# Designing an antibody Fv against a VbhA antitoxin domain

The target is an antitoxin VbhA domain-containing protein from Bifidobacteriaceae.

Target sequence: MSVQQISPTEQARRARLVKEATHSIEMEGGVFTDASNMDLQQYILGNLTIEECIKRNRYRYGLNNG

Starting Fv, with VH and VL each numbered sequentially: VH: QVQLQESGPGLVKPSETLSLTCTVSGGSLGQLFYSWGWIRQPPGKGLEWIGSILKKSYATYNPSLKSRVTISVDTSKNQFSLKMNSMTAADTAVYYCARQRLGFFTSLGSFLGDYFSYWGQGTLVTVSS VL: QSALTQPPSVSGAPGQRVAISCTGSSATIGPGNPVHWYQQLPRTAPKLLIYGNSKRPSGVPDRFSGSQSGTSASLVITGLQPEDEADYFCQSVDSNLFSFVFGTGTKVTVL

Predicted structure:
Amino acid sequence: MSVQQISPTEQARRARLVKEATHSIEMEGGVFTDASNMDLQQYILGNLTIEECIKRNRYRYGLNNG
Amino acid sequence: QVQLQESGPGLVKPSETLSLTCTVSGGSLGQLFYSWGWIRQPPGKGLEWIGSILKKSYATYNPSLKSRVTISVDTSKNQFSLKMNSMTAADTAVYYCARQRLGFFTSLGSFLGDYFSYWGQGTLVTVSS
Amino acid sequence: QSALTQPPSVSGAPGQRVAISCTGSSATIGPGNPVHWYQQLPRTAPKLLIYGNSKRPSGVPDRFSGSQSGTSASLVITGLQPEDEADYFCQSVDSNLFSFVFGTGTKVTVL
């Protein structure tokens, strides 16, 4: 496992962005899966980019082959 | 509330490059679950997605246009832009910018999809011979 | 290259029901690949009308409804009103091309 060691300040910023964005989706009736929540935690830690999270999510829902 | 406004020339000569800018107000280009797109509509015809960009560098394009289209972001101005090379009369259309709500990180039963939630008013671009 | 097919036009009298079909394929419509709908009033930009197959944004009347079955989707307008005269477009993702595709468009005429 490769930890990209982003700063605690950046991790906190990412955590706030994720919390705000997921709350917005939940208010629209969205229900996050454990797999999606795990990917978002990896984004907060700096191990995934948001682009990688999008690709992984779309793959799980059959929206592309990549 | 988010507002989008297209700007750029209304007339482009054949073979030249179209350059359009969309200015976003009331929201940030950096918001996590949104990407920013360009869609066009030839007069009296349907809608065609051109491409979308997430953050600064993750762009996706309509395969039929990909070879001549570039979308970029200027975060300091909260703007994103379209460049389309080699314009022809077939490219005459109203060009819209739009905010795209990304559908991810949810269960299948709550999946919202990738839809365009806010649109600019559009700008007519005519390619004259 | 047409991924989503709609009838070119439908019409109805005020108060009537009209339905607009959106026909795709297994790559464009199905479970996990929802359909969205846009209303375009004359000389205006499209406006989101239905998302996620059947959800209405705030401000869209409940006489607009959407559904999805198999590889097709449908937009239904009940209680048709003169202000509903517009073009309507469906939209989804082509999962093979990773491309966002719009339907061919339907003009609704209110008689």
């Amino acid at each position: 496992m490769s930890v990209q060691q982003i700063s605690p300040t950046e991790q906190a910023r990412r955590a706030r962005l994720v919390k705000e964005a997921t709350h917005s989706i939940e208010m629209e009736g969205g229900v996050f899966t454990d797999a999606s929540n795990m990917d978002l935690q990896q984004y907060i830690l700096g191990n995934l980019t948001i682009e990688e999270c999008i690709k992984r999510n779309r793959y799980r829902y059959g929206l592309n082959n990549g | 509330q988010v507002q989008l406004q297209e700007s750029g020339p209304g007339l482009v000569k054949p073979s030249e490059t179209l350059s359009l800018t969309c200015t976003v107000s009331g929201g940030s280009l950096g918001q996590l679950f949104y990407s920013w797109g360009w869609i066009r509509q030839p007069p009296g015809k349907g809608l065609e997605w051109i491409g979308s960009i997430l953050k600064k560098s993750y762009a996706t394009y309509n395969p039929s246009l990909k070879s001549r289209v570039t979308i970029s972001v200027d975060t300091s101005k909260n703007q994103f832009s379209l460049k389309m090379n080699s314009m022809t009369a077939a490219d005459t259309a109203v060009y819209y910018c739009a905010r795209q709500r990304l559908g991810f990180f949810t269960s299948l039963g709550s999946f919202l999809g990738d839809y365009f939630s806010y649109w600019g008013q559009g700008t007519l671009v005519t390619v004259s011979s | 290259q047409s991924a989503l097919t709609q009838p070119p036009s439908v019409s109805g009298a005020p108060g009537q029901r009209v339905a607009i079909s959106c026909t795709g394929s297994s790559a464009t419509i199905g479970p996990g690949n929802p359909v969205h709908w846009y209303q375009q009033l004359p000389r205006t930009a499209p406006k989101l009308l239905i998302y996620g197959n059947s959800k209405r944004p705030s401000g869209v009347p409940d006489r607009f409804s959407g559904s999805q079955s198999g590889t097709s989707a449908s937009l239904v307008i009940t209680g048709l009103q003169p202000e509903d005269e517009a073009d309507y477009f469906c939209q989804s993702v082509d999962s093979n091309l990773f491309s966002f595709v719009f339907g061919t468009g339907t003009k609704v005429t209110v008689l």

Every structure and binding verdict here comes from computational prediction, not measurement.

## The heavy-chain loops

Do VH F33H and D114S weaken binding? Yes, the prediction is weaker. In CDR-H1, VH F33 rests against target A21, T22, I25 and L40, while VH D114 in CDR-H3 forms a salt bridge with target R58. The candidate cannot be placed reliably. A more polar ring or the lost charge could be responsible, and the start remains the parent sequence.

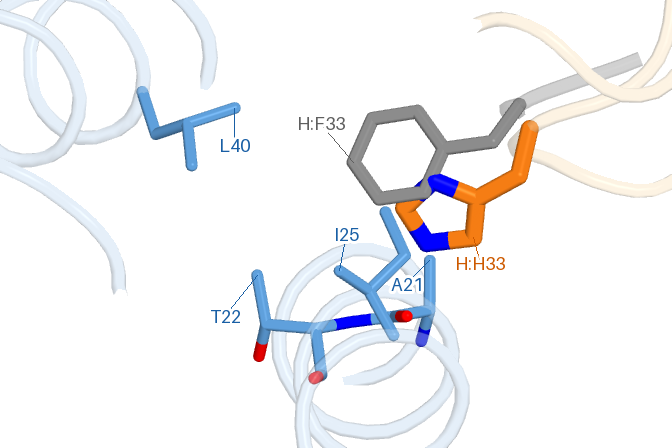
VH F33H is overlaid on the parent pose beside target A21, T22, I25 and L40, with the old side chain gray, the new one orange and target residues blue. The close-ups each come from a single predicted structure, whose polar contacts are dashed; the text follows the consensus of the predictions, so the two can differ.

Does VH S110G strengthen the hold on the target? No, predicted binding stays roughly level, and the mutation is not kept. This CDR-H3 serine touches target G30 and hydrogen-bonds to the target V31 backbone. Its hydroxyl may be dispensable, though the candidate's pose is uncertain.

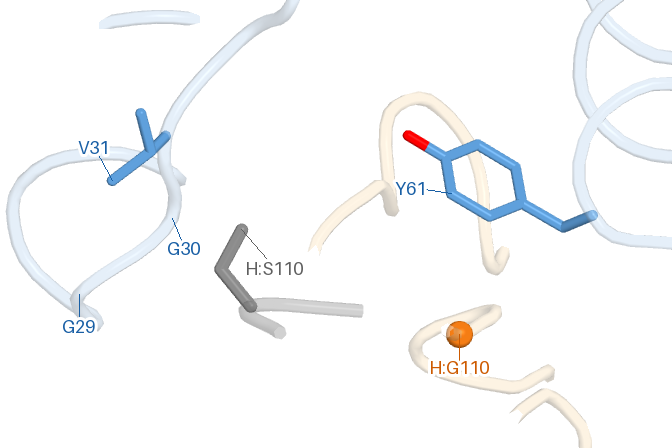
VH S110G is overlaid on the parent pose near target G29, G30, V31 and Y61.

Is VH F105I a help, a hindrance or neither? A predicted help, so it enters the parent sequence. The CDR-H3 phenylalanine contacts target F32, S36, L40 and C53, and its backbone bonds to target N57. Isoleucine lies against target Y61 instead, while VH F33 gains target I54 and other contacts with target Y61 and R58 disappear. The smaller side chain may let the loops settle differently, but contacts alone do not explain the gain.

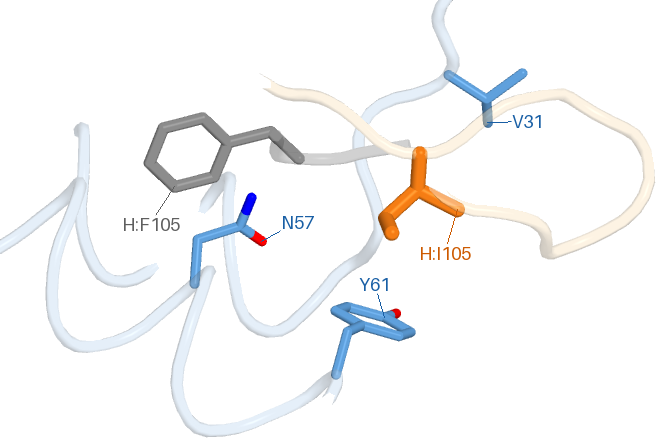
VH F105I appears near target V31, N57 and Y61, with the old binder overlaid on the new pose.

Imagine adding VH Y58I and Y115T: how would affinity compare? It is predicted to be lower, and both are discarded. VH Y58 in CDR-H2 leans on target E51 and K55, and VH Y115 in CDR-H3 hydrogen-bonds to target E28. Shorter side chains plausibly cannot reach these partners, though no dependable pose confirms it.

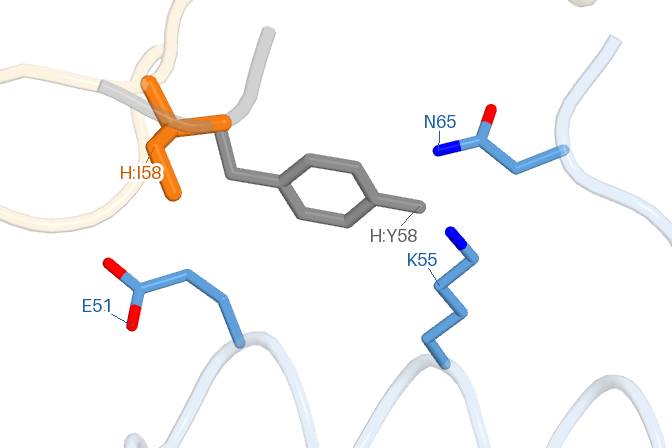
VH Y58I is shown with target E51, K55 and N65.

## CDR-H2 and target E51

Do VH L54R and K56T make a weaker binder? No, a far stronger one in the model, and both join the parent sequence. Beforehand, VH L54 simply touches target E51, and VH K56 has no steady partner. Arginine now forms a salt bridge with that glutamate and lies along target I54, while threonine hydrogen-bonds to the same glutamate. Elsewhere, VL Y51 gains a bond to the target E28 backbone. Giving the E51 carboxylate polar partners probably helps, but neither mutation is tested alone.

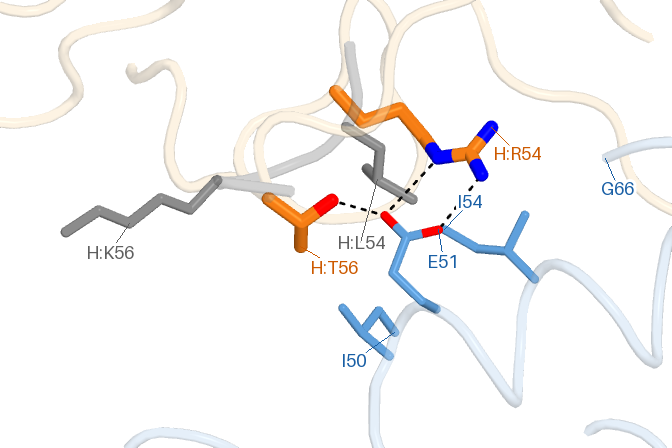
VH L54R and K56T are shown with target I50, E51 and I54.

## The hydrophobic patch and the CDR-H3 tip

Do VH F33K and I105D strengthen binding? No, predicted binding becomes far weaker, and neither stays. VH F33 sits among target A21, I25, F32, L40, I50 and I54, and VH I105 meets target T33 and Y61. No reliable pose emerges, but placing charges against largely nonpolar surfaces is a likely cost.

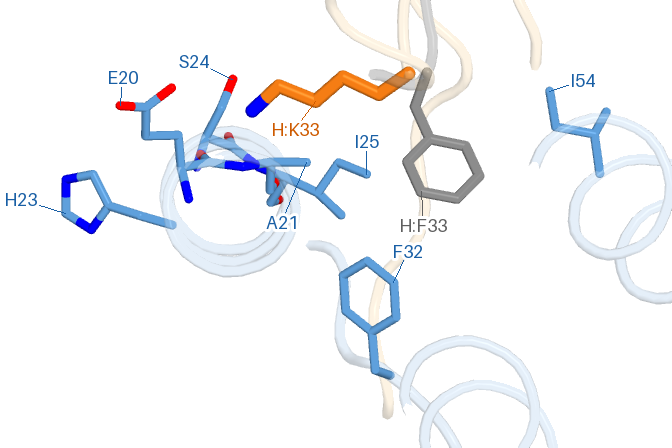
VH F33K is overlaid on the parent pose near target A21, I25, F32 and I54.

What is the verdict on VH L32W with I105Y? A large predicted hindrance, so the parent sequence stands. VH L32 in CDR-H1 fits against target L17, V18, Y43 and I50. In the candidate the pose shifts: tryptophan meets target A21, L40, I50 and I54, while VH F33 loses target I25, L40 and I54. The tyrosine retains contact with target Y61. The bulky indole may displace its neighbor, although the tyrosine could contribute.

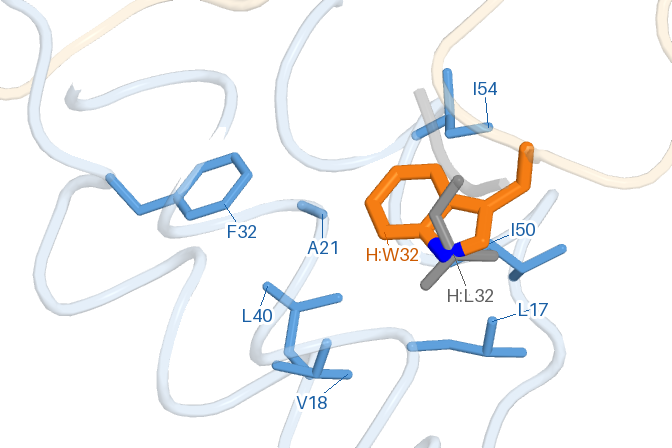
VH L32W is shown among target L17, V18, A21, L40, I50 and I54.

How would affinity compare with VH T56K and T106I? It is computed to be far lower, and both are dropped. Restoring lysine removes the VH T56 hydrogen bond to target E51, and VH R54 loses target I54. In CDR-H3, VH T106 only grazes target G29 and V31, whereas isoleucine contacts target Y61. A new salt bridge from VH K55 to target E51 apparently cannot compensate. This fits a useful role for VH T56 without isolating it.

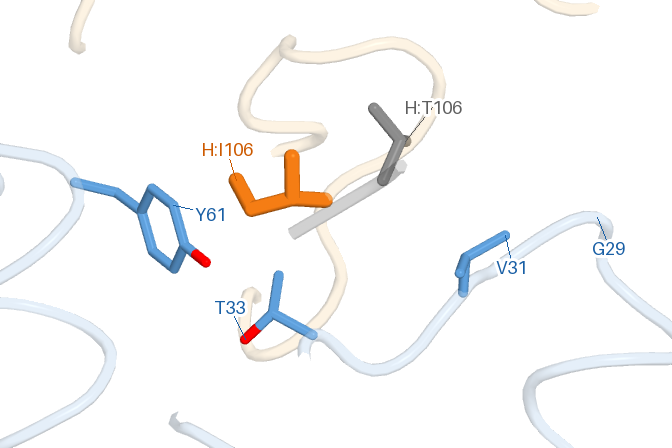
VH T106I is shown with target G29, V31, T33 and Y61.

Might VH G103A and F104G weaken binding? Yes, greatly, by prediction, so neither is retained. In CDR-H3, the VH G103 backbone bonds to target N57, and VH F104 covers target I25 and G30. The candidate's placement is unresolved. Removing the ring probably sacrifices packing, and moving the glycine may change how the loop bends.

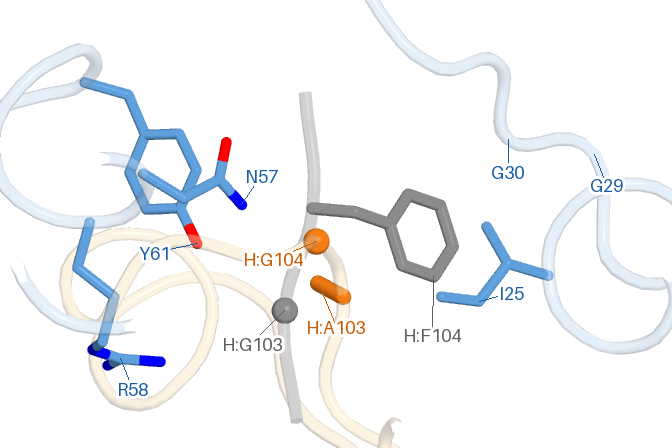
VH G103A and F104G are overlaid on the parent pose near target I25, G30, N57 and R58.

Do VH L32F and I105R tighten the hold? No, modelled binding is far weaker, and the parent sequence is unchanged. Phenylalanine keeps most of leucine's partners, trading target V18 for A21. Arginine keeps target Y61, loses target T33 and adds a backbone bond to target V31. These contacts do not explain so large a fall, though extra bulk or charge might.

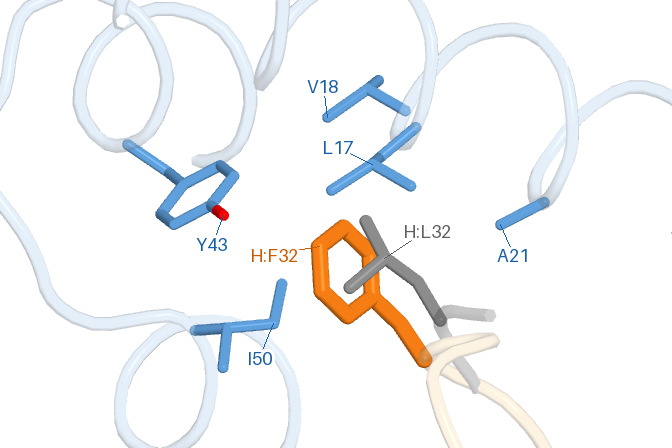
VH L32F is shown with target L17, V18, A21, Y43 and I50.

## CDR-H3 around target E28 and R58

Do VH F111Y and S117D help, hinder or do neither? They hinder predicted binding greatly and are set aside. VH F111 touches target Y61 and L63; tyrosine keeps the latter and hydrogen-bonds to target R58. VH position 117 has no steady target contact before or after. However, VH L102 loses target I54 and VL Y51 loses target E28, suggesting an indirect cost that outweighs the new bond.

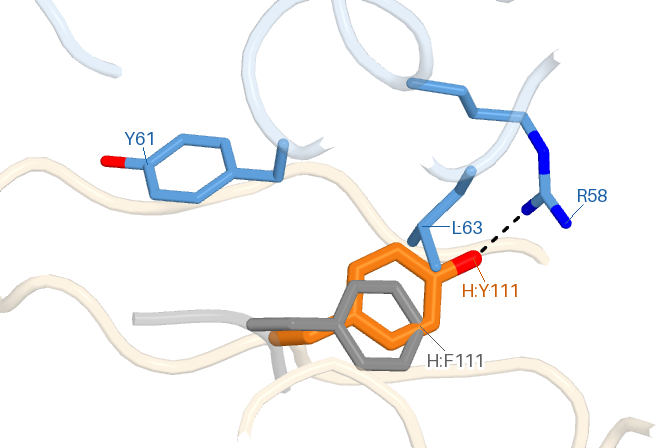
VH F111Y is shown with target R58, Y61 and L63.

Suppose the parent sequence takes VH R101M and D114E: what happens to affinity? Expected affinity falls sharply, and both are rejected. VH R101 hydrogen-bonds to target S24, touches target I25 and pairs its charge with target E28. Methionine merely rests against that glutamate, and VH Y115 also loses its bond to it. Since VH E114 preserves the salt bridge to target R58, losing arginine seems the likelier cause.

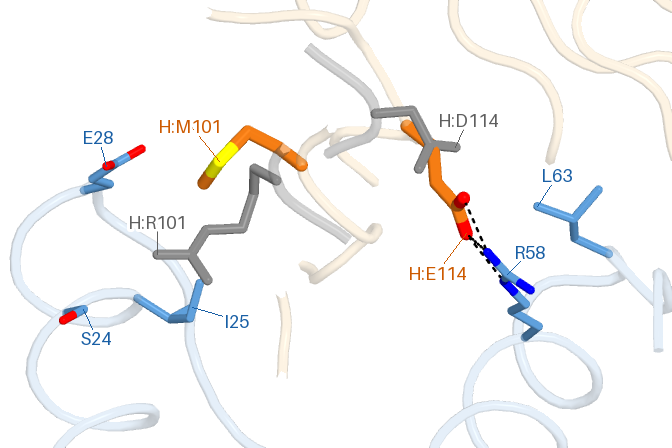
VH R101M and D114E are shown with target S24, I25, E28, R58 and L63.

Is a candidate with VH G103R and D114S a weaker binder? Yes, it is predicted to be far weaker and goes no further. In the parent sequence, the glycine backbone bonds to target N57 and the aspartate pairs with target R58. Without a trustworthy pose, crowding of the loop and a more positive charge near target R58 remain only possible explanations.

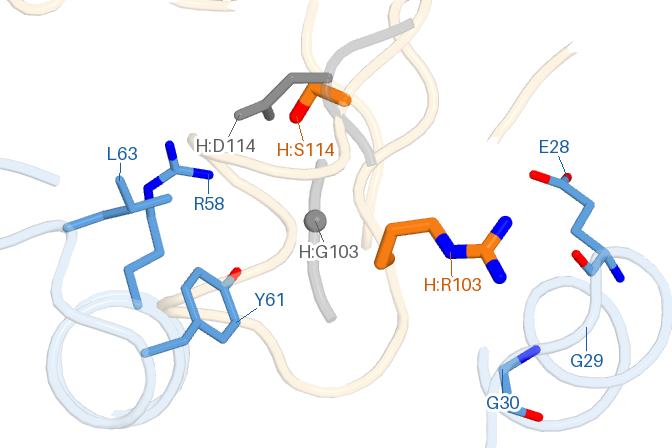
VH G103R and D114S are overlaid on the parent pose near target E28, R58, Y61 and L63.

## CDR-H1 and the light chain

Do VH G30E and VL P31A strengthen binding? Yes, predicted binding improves, and both enter the parent sequence. VH G30 in CDR-H1 only brushes target L17, whereas glutamate forms a salt bridge with target R13. The VH G103 and I105 backbones also gain bonds to target R58 and N57, respectively. VL position 31 in CDR-L1 has no steady contact either way, so the new charge pair is the likelier explanation, although replacing proline could act indirectly.

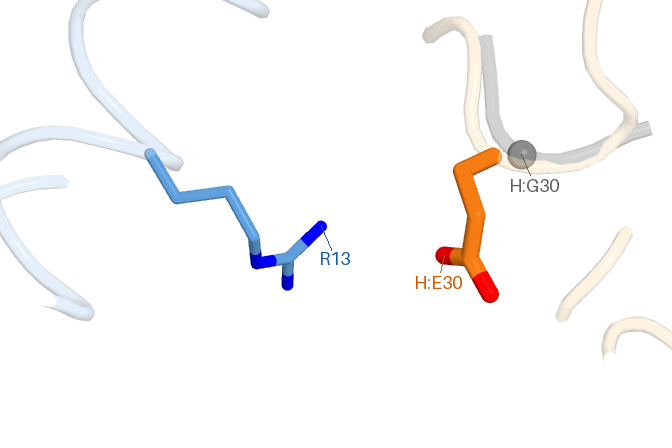
VH G30E is shown with target R13.

Are VH Y34G and VL Y51K a help, a hindrance or neither? A large hindrance in the prediction, so neither is kept. VH Y34 in CDR-H1 hydrogen-bonds to target S24, while the framework residue VL Y51 lies against target E28 and bonds to its backbone. The candidate has no reliable placement, but losing these tyrosines plausibly removes support along that helix.

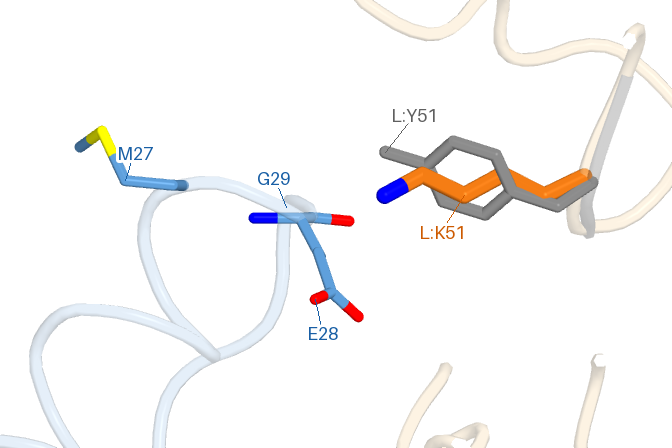
VL Y51K is overlaid on the parent pose near target M27, E28 and G29.

## The whole interface

The best design carries VH G30E, L54R, K56T and F105I with VL P31A. It is predicted to bind far better than the start, through a confidently modelled interface.

Final sequence: VH: QVQLQESGPGLVKPSETLSLTCTVSGGSLEQLFYSWGWIRQPPGKGLEWIGSIRKTSYATYNPSLKSRVTISVDTSKNQFSLKMNSMTAADTAVYYCARQRLGFITSLGSFLGDYFSYWGQGTLVTVSS VL: QSALTQPPSVSGAPGQRVAISCTGSSATIGAGNPVHWYQQLPRTAPKLLIYGNSKRPSGVPDRFSGSQSGTSASLVITGLQPEDEADYFCQSVDSNLFSFVFGTGTKVTVL

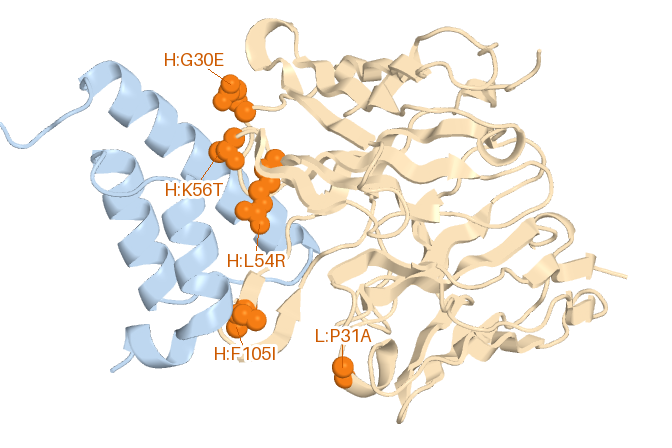
The final complex shows the target in pale blue, the binder in pale orange and side chains that differ from the start as orange spheres.

The predictions favor a hydrophobic center, with VH L32, F33 and F104 covering the target surface around L17, I25, F32, L40 and I50. At VH 105 they prefer isoleucine to phenylalanine, the only gain traced to a single mutation.

Around that center they favor matched polar partners: VH E30 for target R13, VH R54 and T56 for target E51, and VH R101 for target S24 and E28, supported by VH Y34, VH Y115 and VL Y51. The backbones of VH G103, I105 and S107 bond to target R58, N57 and V31, respectively.

They disfavor aromatic bulk at VH 32, polar or charged replacements at VH 33, charge at VH 105, replacing VH G103, and removing the partners of target E28. These cautions all come from paired mutations, so each position's share remains an inference.